# Tuning a minibinder against a Clostridiaceae protein

The target is a predicted glycosyl hydrolase from Clostridiaceae, or possibly one domain of it.

Target sequence: MSYTIRAGDTLYGIALKYNTNVQTLLFLNPTINPFFLVVGDAICVPRRRRPPCPNGFYYTVQSGDTLYSIARRYNVSVREIQNANPSLDPFNLIVGDVLCIPRRQISCPGGRVHTVNERDTLLTLATTYNVSFNALSEANPDVDFDNLRVGQQICIPPFTPSISCPGGRTYIIRRGDTLSSIAENFVVSATEILKLNPTLAPGEFVEGILICLPEEAPV

Starting binder: GSDVDKLSPDEKKLYAKSMRELINLLKYDYGVETDEEAERIIKESDFYQGAIMQYIEYMRRKKQ

The two are predicted to dock like this:
């Protein structure tokens, strides 16, 4: 992708911005003079990658955000956000940028932690993770699902009974299963399995996941 | 379908809201191109229709 050089840029600063290094930028731009960047010139940069966020969650900058407003919302300091996002320009916060907000994941024994985004609702969470509304509510007793906030953590409980399967057939995926092997073993159509489980891509079949099965196909 | 026709006026509004939420999920998270295609998938899916009806029942119980 292309980046237009601005006043005050250095290759080091640009490399931080795109989560890369000066050596990669020089490889991508073999004619560039690293000691004399020309404002207005376009250079090749790698596709921006998300900052590492091992002890935090990702937040997408919204219109009207500042580092102060984000820090207050998530009970962290501006300095902590800057330390977690070393390529961040604190004076030029861009709508749509993804930030690491450094905080500890909530406890969710046996399950997974989901970080709320701007389109999440109780319905979309339940359908995405194939968990019941009651199980989500019980796993998160302090969460008001009518007023979810971006960046809020939700515990997705393990092996929760799914939203009721039409026809009543369920199956918990076992080690080594594939969509094709499940379809063959249960004498059903793989296409019908996908229709009944639209939140699962074929590569997302993992041990322990509950799926809906159609009624047996006539053979 | 006939199950939607049995909903109260407030529940019909909740069904419409739920359809919009799932249309957005399919378009923005699963790459479905149009509202019409997303709506068709949701209406033809026993899973999504079941999810909406269970959500309406959950919300009905929550009000009590």
């Amino acid at each position: 992708m292309s980046y237009t050089i601005r006043a005050g840029d250095t290759l080091y600063g640009i490399a931080l911005k795109y989560n890369t290094n000066v050596q990669t930028l020089l490889f991508l731009n073999p004619t560039i003079n690293p000691f004399f960047l020309v404002v207005g010139d376009a250079i090749c940069v790698p596709r921006r990658r998300r900052p590492p966020c091992p002890n935090g969650f990702y937040y997408t900058v919204q219109s009207g955000d500042t580092l102060y407003s984000i820090a207050r919302r998530y009970n962290v300091s501006v300095r902590e956000i800057q330390n977690a996002n070393p390529s961040l320009d604190p004076f030029n916060l861009i709508v749509g940028d993804v930030l690491c907000i450094p905080r500890r994941q909530i406890s969710c024994p046996g399950g997974r932690v989901h970080t709320v985004n701007e389109r999440d609702t109780l319905l979309t969470l339940a359908t995405t993770y194939n968990v019941s509304f009651n199980a989500l509510s019980e796993a998160n007793p302090d969460v008001d699902f009518d007023n979810l906030r971006v960046g809020q953590q939700i515990c997705i409980p393990p092996f929760t009974p799914s939203i009721s399967c039409p026809g009543g057939r369920t199956y918990i995926i076992r080690r080594g299963d594939t969509l094709s092997s499940i379809a063959e073993n249960f004498v059903v159509s793989a296409t019908e399995i996908l229709k009944l489980n639209p939140t699962l891509a074929p590569g997302e079949f993992v041990e322990g996941i509950l799926i809906c099965l159609p009624e047996e196909a006539p053979v | 379908g006939s199950d939607v026709d049995k909903l109260s006026p407030d529940e019909k509004k909740l069904y419409a809201k739920s359809m919009r939420e799932l249309i957005n999920l399919l378009k923005y998270d699963y790459g479905v191109e149009t509202d019409e295609e997303a709506e068709r998938i949701i209406k033809e899916s026993d899973f999504y229709q079941g999810a909406i009806m269970q959500y309406i029942e959950y919300m009905r119980r929550k009000k009590q």

Every structure and outcome here comes from computation rather than experiment.

## 1. Positions 30 and 51

Does the binder gain or lose affinity with Y to K at position 30 and A to Q at position 51?

Prediction: It gains affinity, and this variant becomes the parent, the design to beat.

Binder A51 only grazes the target, whereas Q51 hydrogen-bonds to target T127 and packs against P202. Position 30 gives up a faint contact with target T128. Glutamine's reach may help, but the pose also shifts, and neither substitution is tested alone.

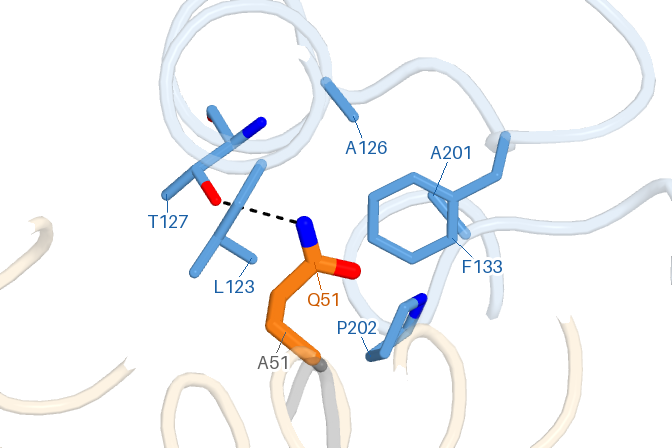
A to Q at position 51 near target T127 and P202, with the old binder overlaid on the new pose (old side chain gray, new orange, target blue). In every panel, a dashed line is a polar contact in that particular model; the description keeps to bonds found in a majority of the models.

## 2. Position 21

If we introduce E to Q at position 21, does binding go down?

Prediction: No, it holds steady, and the parent stays.

Both side chains pack against target T121 and hydrogen-bond to it. A threonine hydroxyl can partner an acid or an amide, so the charge seems dispensable.

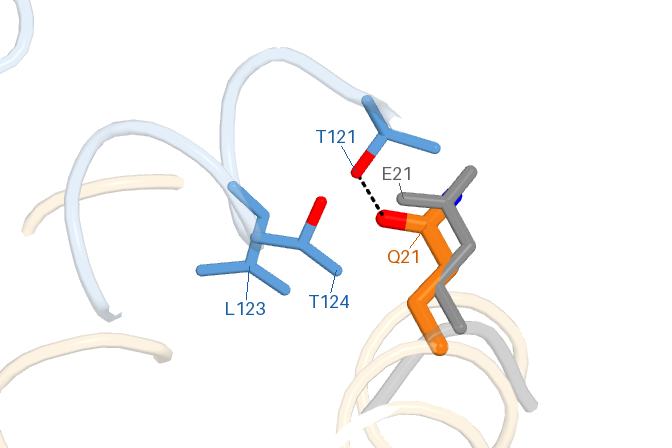
E to Q at position 21, beside target T121, L123 and T124.

## 3. Positions 3, 18, 46 and 55

If we make D to N at position 3, S to T at 18, D to R at 46 and Y to I at 55, do we lose affinity?

Prediction: Yes, affinity falls sharply, and the parent stays.

The variant has no reliable docked structure. In the parent, Y55 rests on target L122, L123 and F133, while D3 and D46 hydrogen-bond to target T191 and S180. Losing the ring or reversing the charge at 46 could hurt, but the effects cannot be separated.

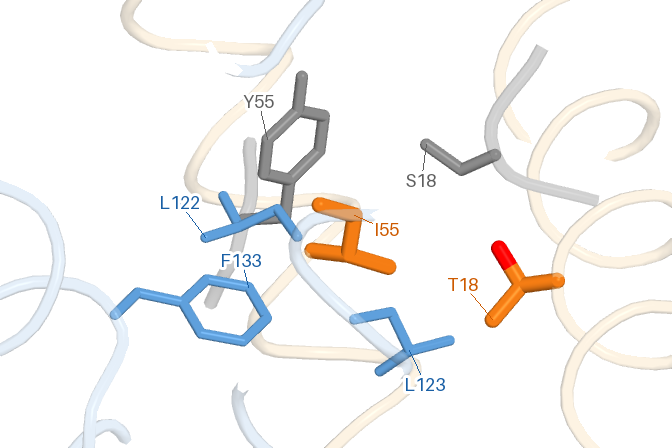
Y to I at position 55 and S to T at 18, with target L122, L123 and F133.

## 4. Positions 21, 46, 48 and 57

How is affinity affected by E to Q at position 21, D to E at 46, Y to F at 48 and E to L at 57?

Prediction: Affinity increases, and all four substitutions carry forward.

The longer E46 keeps the hydrogen bond to target S180, adds bonds to the backbone of L179 and S180, and packs on L179. L57 extends its predecessor's packing on target K195 to T191 and L194, a plausible benefit of a nonpolar side chain. Positions 21 and 48 keep their contacts, making 46 and 57 the likelier contributors.

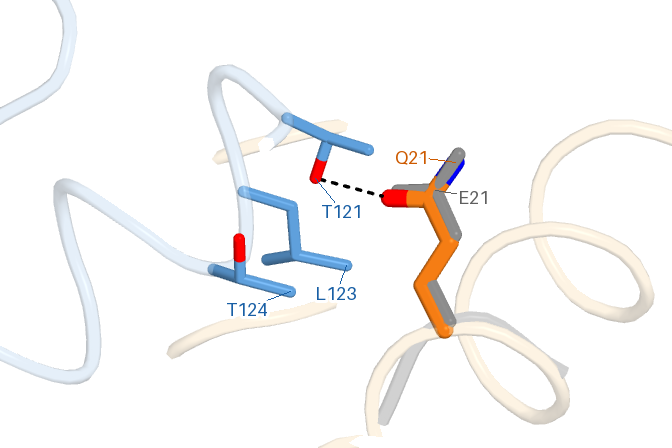
E to Q at position 21, with target T121, L123 and T124.

## 5. Positions 47 and 58

Does a variant with F to W at position 47 and Y to H at 58 gain or lose affinity?

Prediction: It loses affinity, so we keep the parent.

W47 touches the same target residues as F47: T127, P202 and G203. H58 hydrogen-bonds to target N134 and S137, but of tyrosine's packing against L122, F133, N134 and S137, only F133 remains. The smaller ring may be responsible, though tryptophan could contribute.

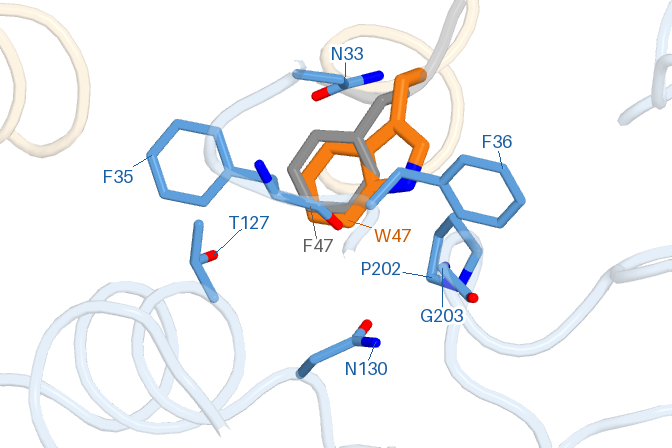
F to W at position 47 near target T127, P202 and G203, with the old binder overlaid on the new pose.

## 6. Position 58

If we introduce Y to V at position 58, does binding go down?

Prediction: Yes, it drops steeply, and the parent stays.

Valine reaches only target F133, giving up the wider packing and the hydrogen bond to S137. Binder Q51 and Q54 lose contacts too. This lone substitution suggests that the site needs tyrosine's long, hydroxyl-tipped ring.

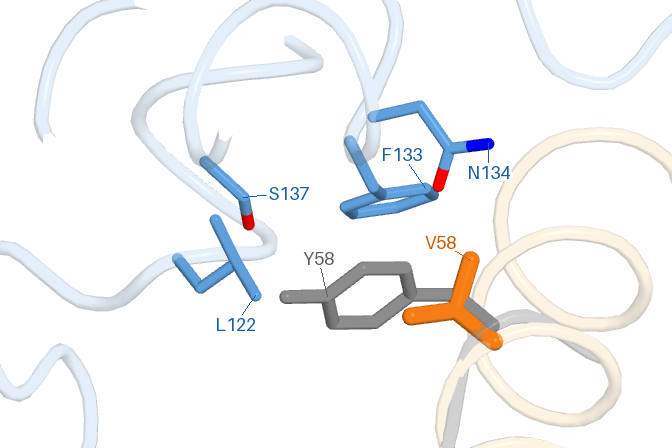
Y to V at position 58, with target L122, F133, N134 and S137.

## 7. Positions 54, 55, 58 and 60

Do we lose affinity with Q to L at position 54, Y to F at 55, Y to L at 58 and R to K at 60?

Prediction: Yes, by a wide margin, so none is kept.

L54 preserves the packing but cannot make glutamine's hydrogen bonds to the target backbone at L194, N197 and L200. F55 and L58 both lose target L122, and L58 retains only F133. Any relief from removing binder R60's like charge near target K195 apparently falls short.

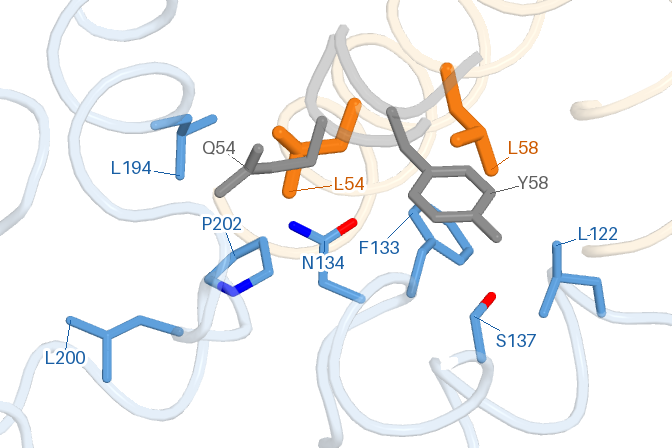
Q to L at position 54 and Y to L at 58, with target L122, F133, S137, L194 and P202.

## 8. Positions 51 and 62

What do Q to N at position 51 and K to A at 62 do to affinity?

Prediction: There is no discernible effect, and the parent stays.

N51 still packs on target T127 and P202 but loses the T127 hydrogen bond and the F133 contact. A62 gives up a salt bridge to target D146. The contacts do not explain the tie, which suggests that neither polar link is essential.

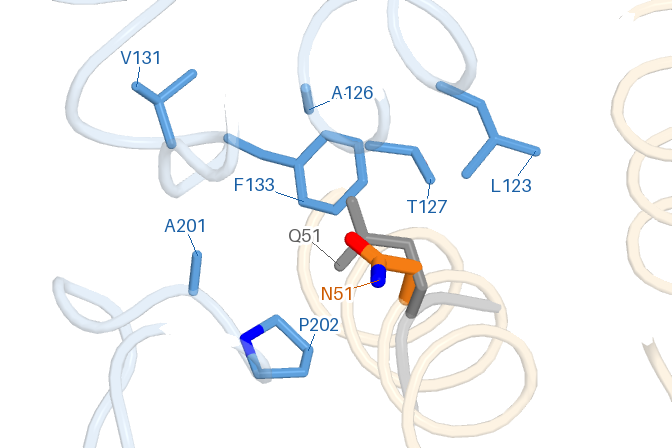
Q to N at position 51, with target T127, F133 and P202.

## 9. Position 50

Does G to A at position 50 gain or lose affinity relative to the parent?

Prediction: It gains affinity, giving us a new parent.

Glycine hardly meets target L194 and P202, while alanine's methyl packs against both. It probably fills a small hydrophobic gap, and may also steady the binder's third helix. The like-charge contact between binder R60 and target K195 disappears as well.

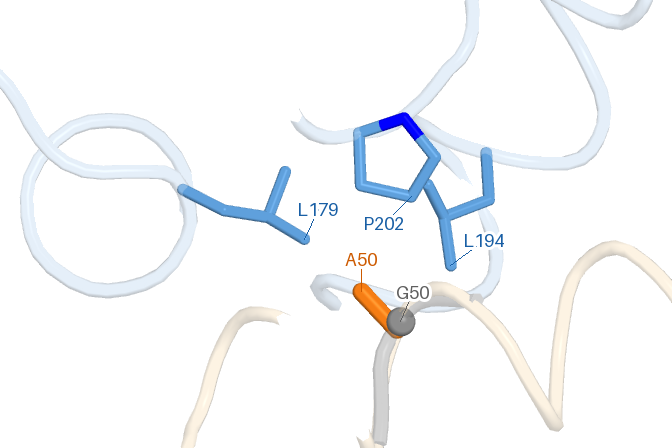
G to A at position 50, with target L179, L194 and P202.

## 10. Positions 21, 47, 51 and 54

With Q to R at position 21, F to R at 47, Q to M at 51 and Q to N at 54, does binding go down?

Prediction: Yes, it drops heavily, and we keep the parent.

No dependable pose emerges. The substitutions replace hydrogen-bonding glutamines and put a charge where binder F47 covers target T127, P202 and G203. Any of them could contribute.

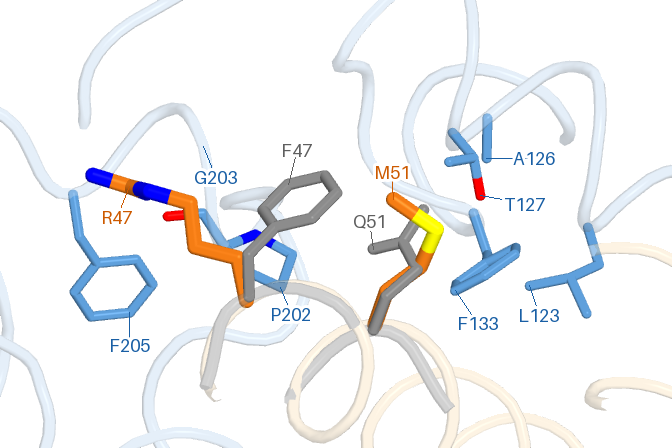
F to R at position 47 and Q to M at 51 near target T127, F133 and P202, with the variant overlaid on the parent's pose.

## 11. Position 54

If we make only Q to N at position 54, do we lose affinity?

Prediction: Yes, affinity falls a long way, and the parent stays.

Binder Q54 packs against target F133, L194 and P202 and hydrogen-bonds to the backbone of N197 and L200. N54 merely brushes F133, the pose shifts, and binder E46 loses its hold on target S180. One methylene shorter, the amide probably cannot reach its backbone partners.

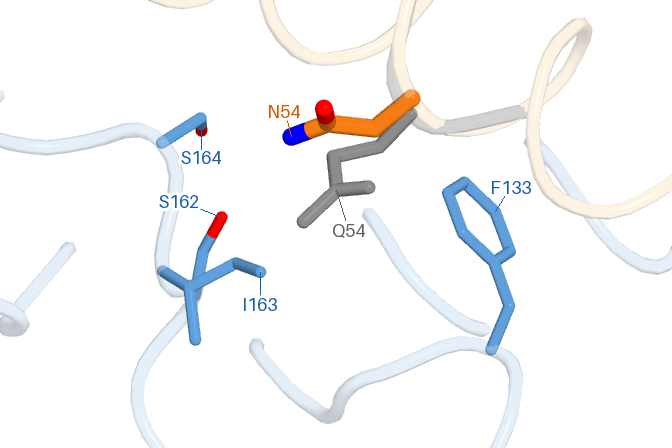
Q to N at position 54 near target F133, S162, I163 and S164, with the old binder overlaid on the new pose.

## 12. Positions 2 and 55

How does affinity respond to S to W at position 2 and Y to W at 55?

Prediction: Affinity decreases, so neither is kept.

Position 2 only skims the target either way. W55 keeps target L123 and F133 but loses L122, as F55 does. Tyrosine may fit this patch best, although position 55 never changes alone.

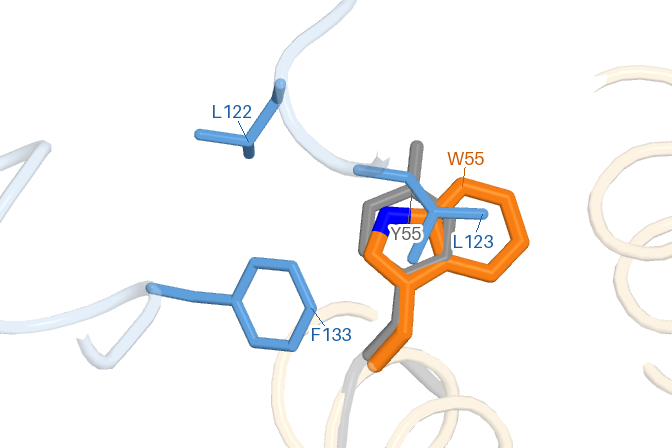
Y to W at position 55, with target L122, L123 and F133.

## 13. Position 4

Does V to A at position 4 gain or lose affinity?

Prediction: Neither, and the parent stays.

This binder loop position makes no lasting target contact with either side chain, which likely explains the indifference.

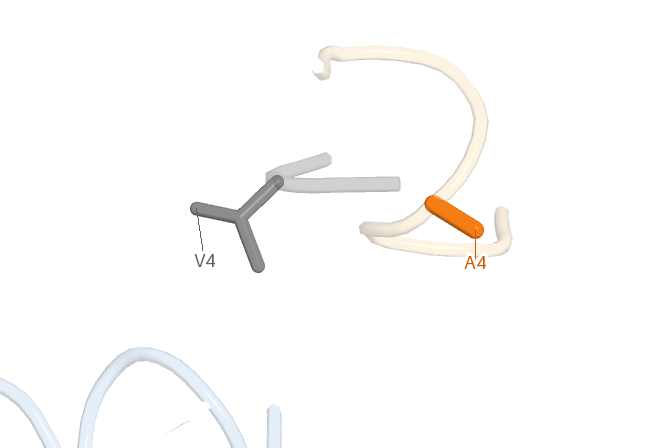
V to A at position 4, with the old binder overlaid on the new pose and no target residue close enough to draw.

## 14. Positions 22 and 51

If we introduce L to N at position 22 and Q to W at 51, does binding go down?

Prediction: Yes, it drops sharply, and we keep the parent.

The variant cannot be placed with confidence. Asparagine is a poor stand-in for leucine's packing on target L123 and T127, and tryptophan may crowd the space by T127, F133 and P202. Either could be at fault.

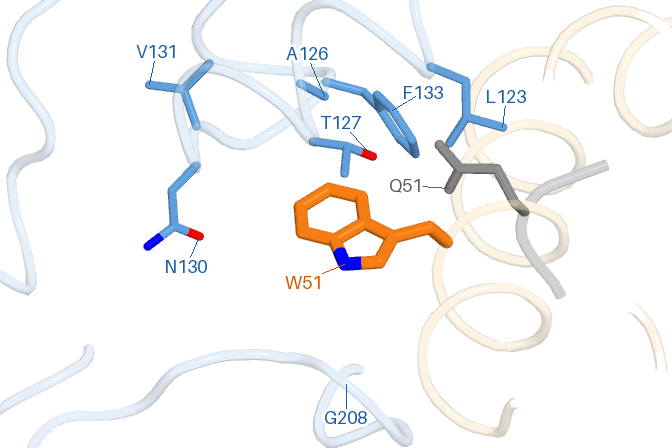
Q to W at position 51, with target L123, T127 and F133.

## 15. Position 61

If we make R to K at position 61, do we lose affinity?

Prediction: No, affinity is kept, and the parent stays.

Lysine gives up arginine's hydrogen bond to target N134 and finds no stable replacement. That bond, near the binder's end, seems to matter little.

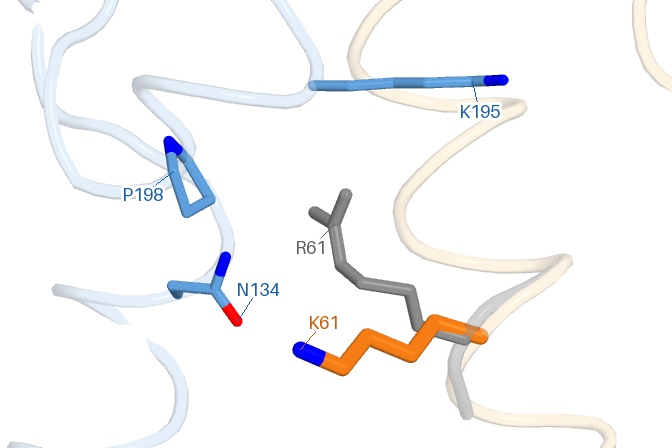
R to K at position 61, with target N134, K195 and P198.

## What this target wants

The best design is variant 9, predicted to bind far better than the start. It carries Q21, K30, E46, F48, A50, Q51 and L57.

Final binder: GSDVDKLSPDEKKLYAKSMRQLINLLKYDKGVETDEEAERIIKESEFFQAQIMQYILYMRRKKQ

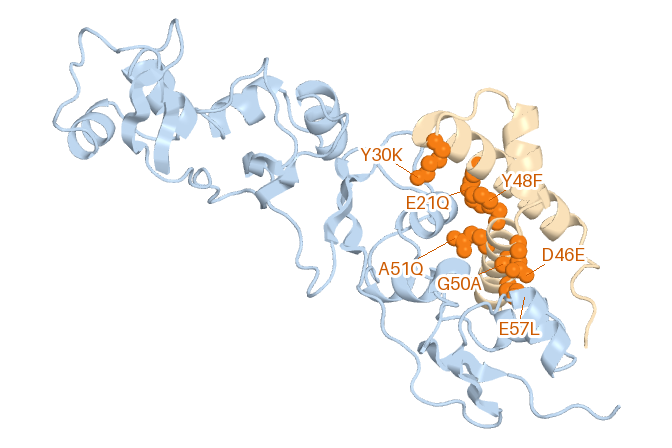
The final complex, with the target pale blue, the binder pale orange and side chains that differ from the start as orange spheres.

The predictions favor an interface carried by the binder's third helix. The clearest preferences are glutamine at 54 to reach the target backbone, tyrosine at 58 to span target L122, F133, N134 and S137, and alanine over glycine at 50, against target L194 and P202.

Combined substitutions give weaker support to binder E46 for hydrogen bonds around target S180, F47 and Y55 for aromatic packing, a medium-sized amide at 51, and leucine at 22 and 57. The charge at binder position 21, V4, R61 and probably K62 look negotiable.

The models argue against shortening 54 or 58 and, less certainly, against removing the amide at 54, replacing Y55, putting arginine at 46 or 47, or placing tryptophan at 51.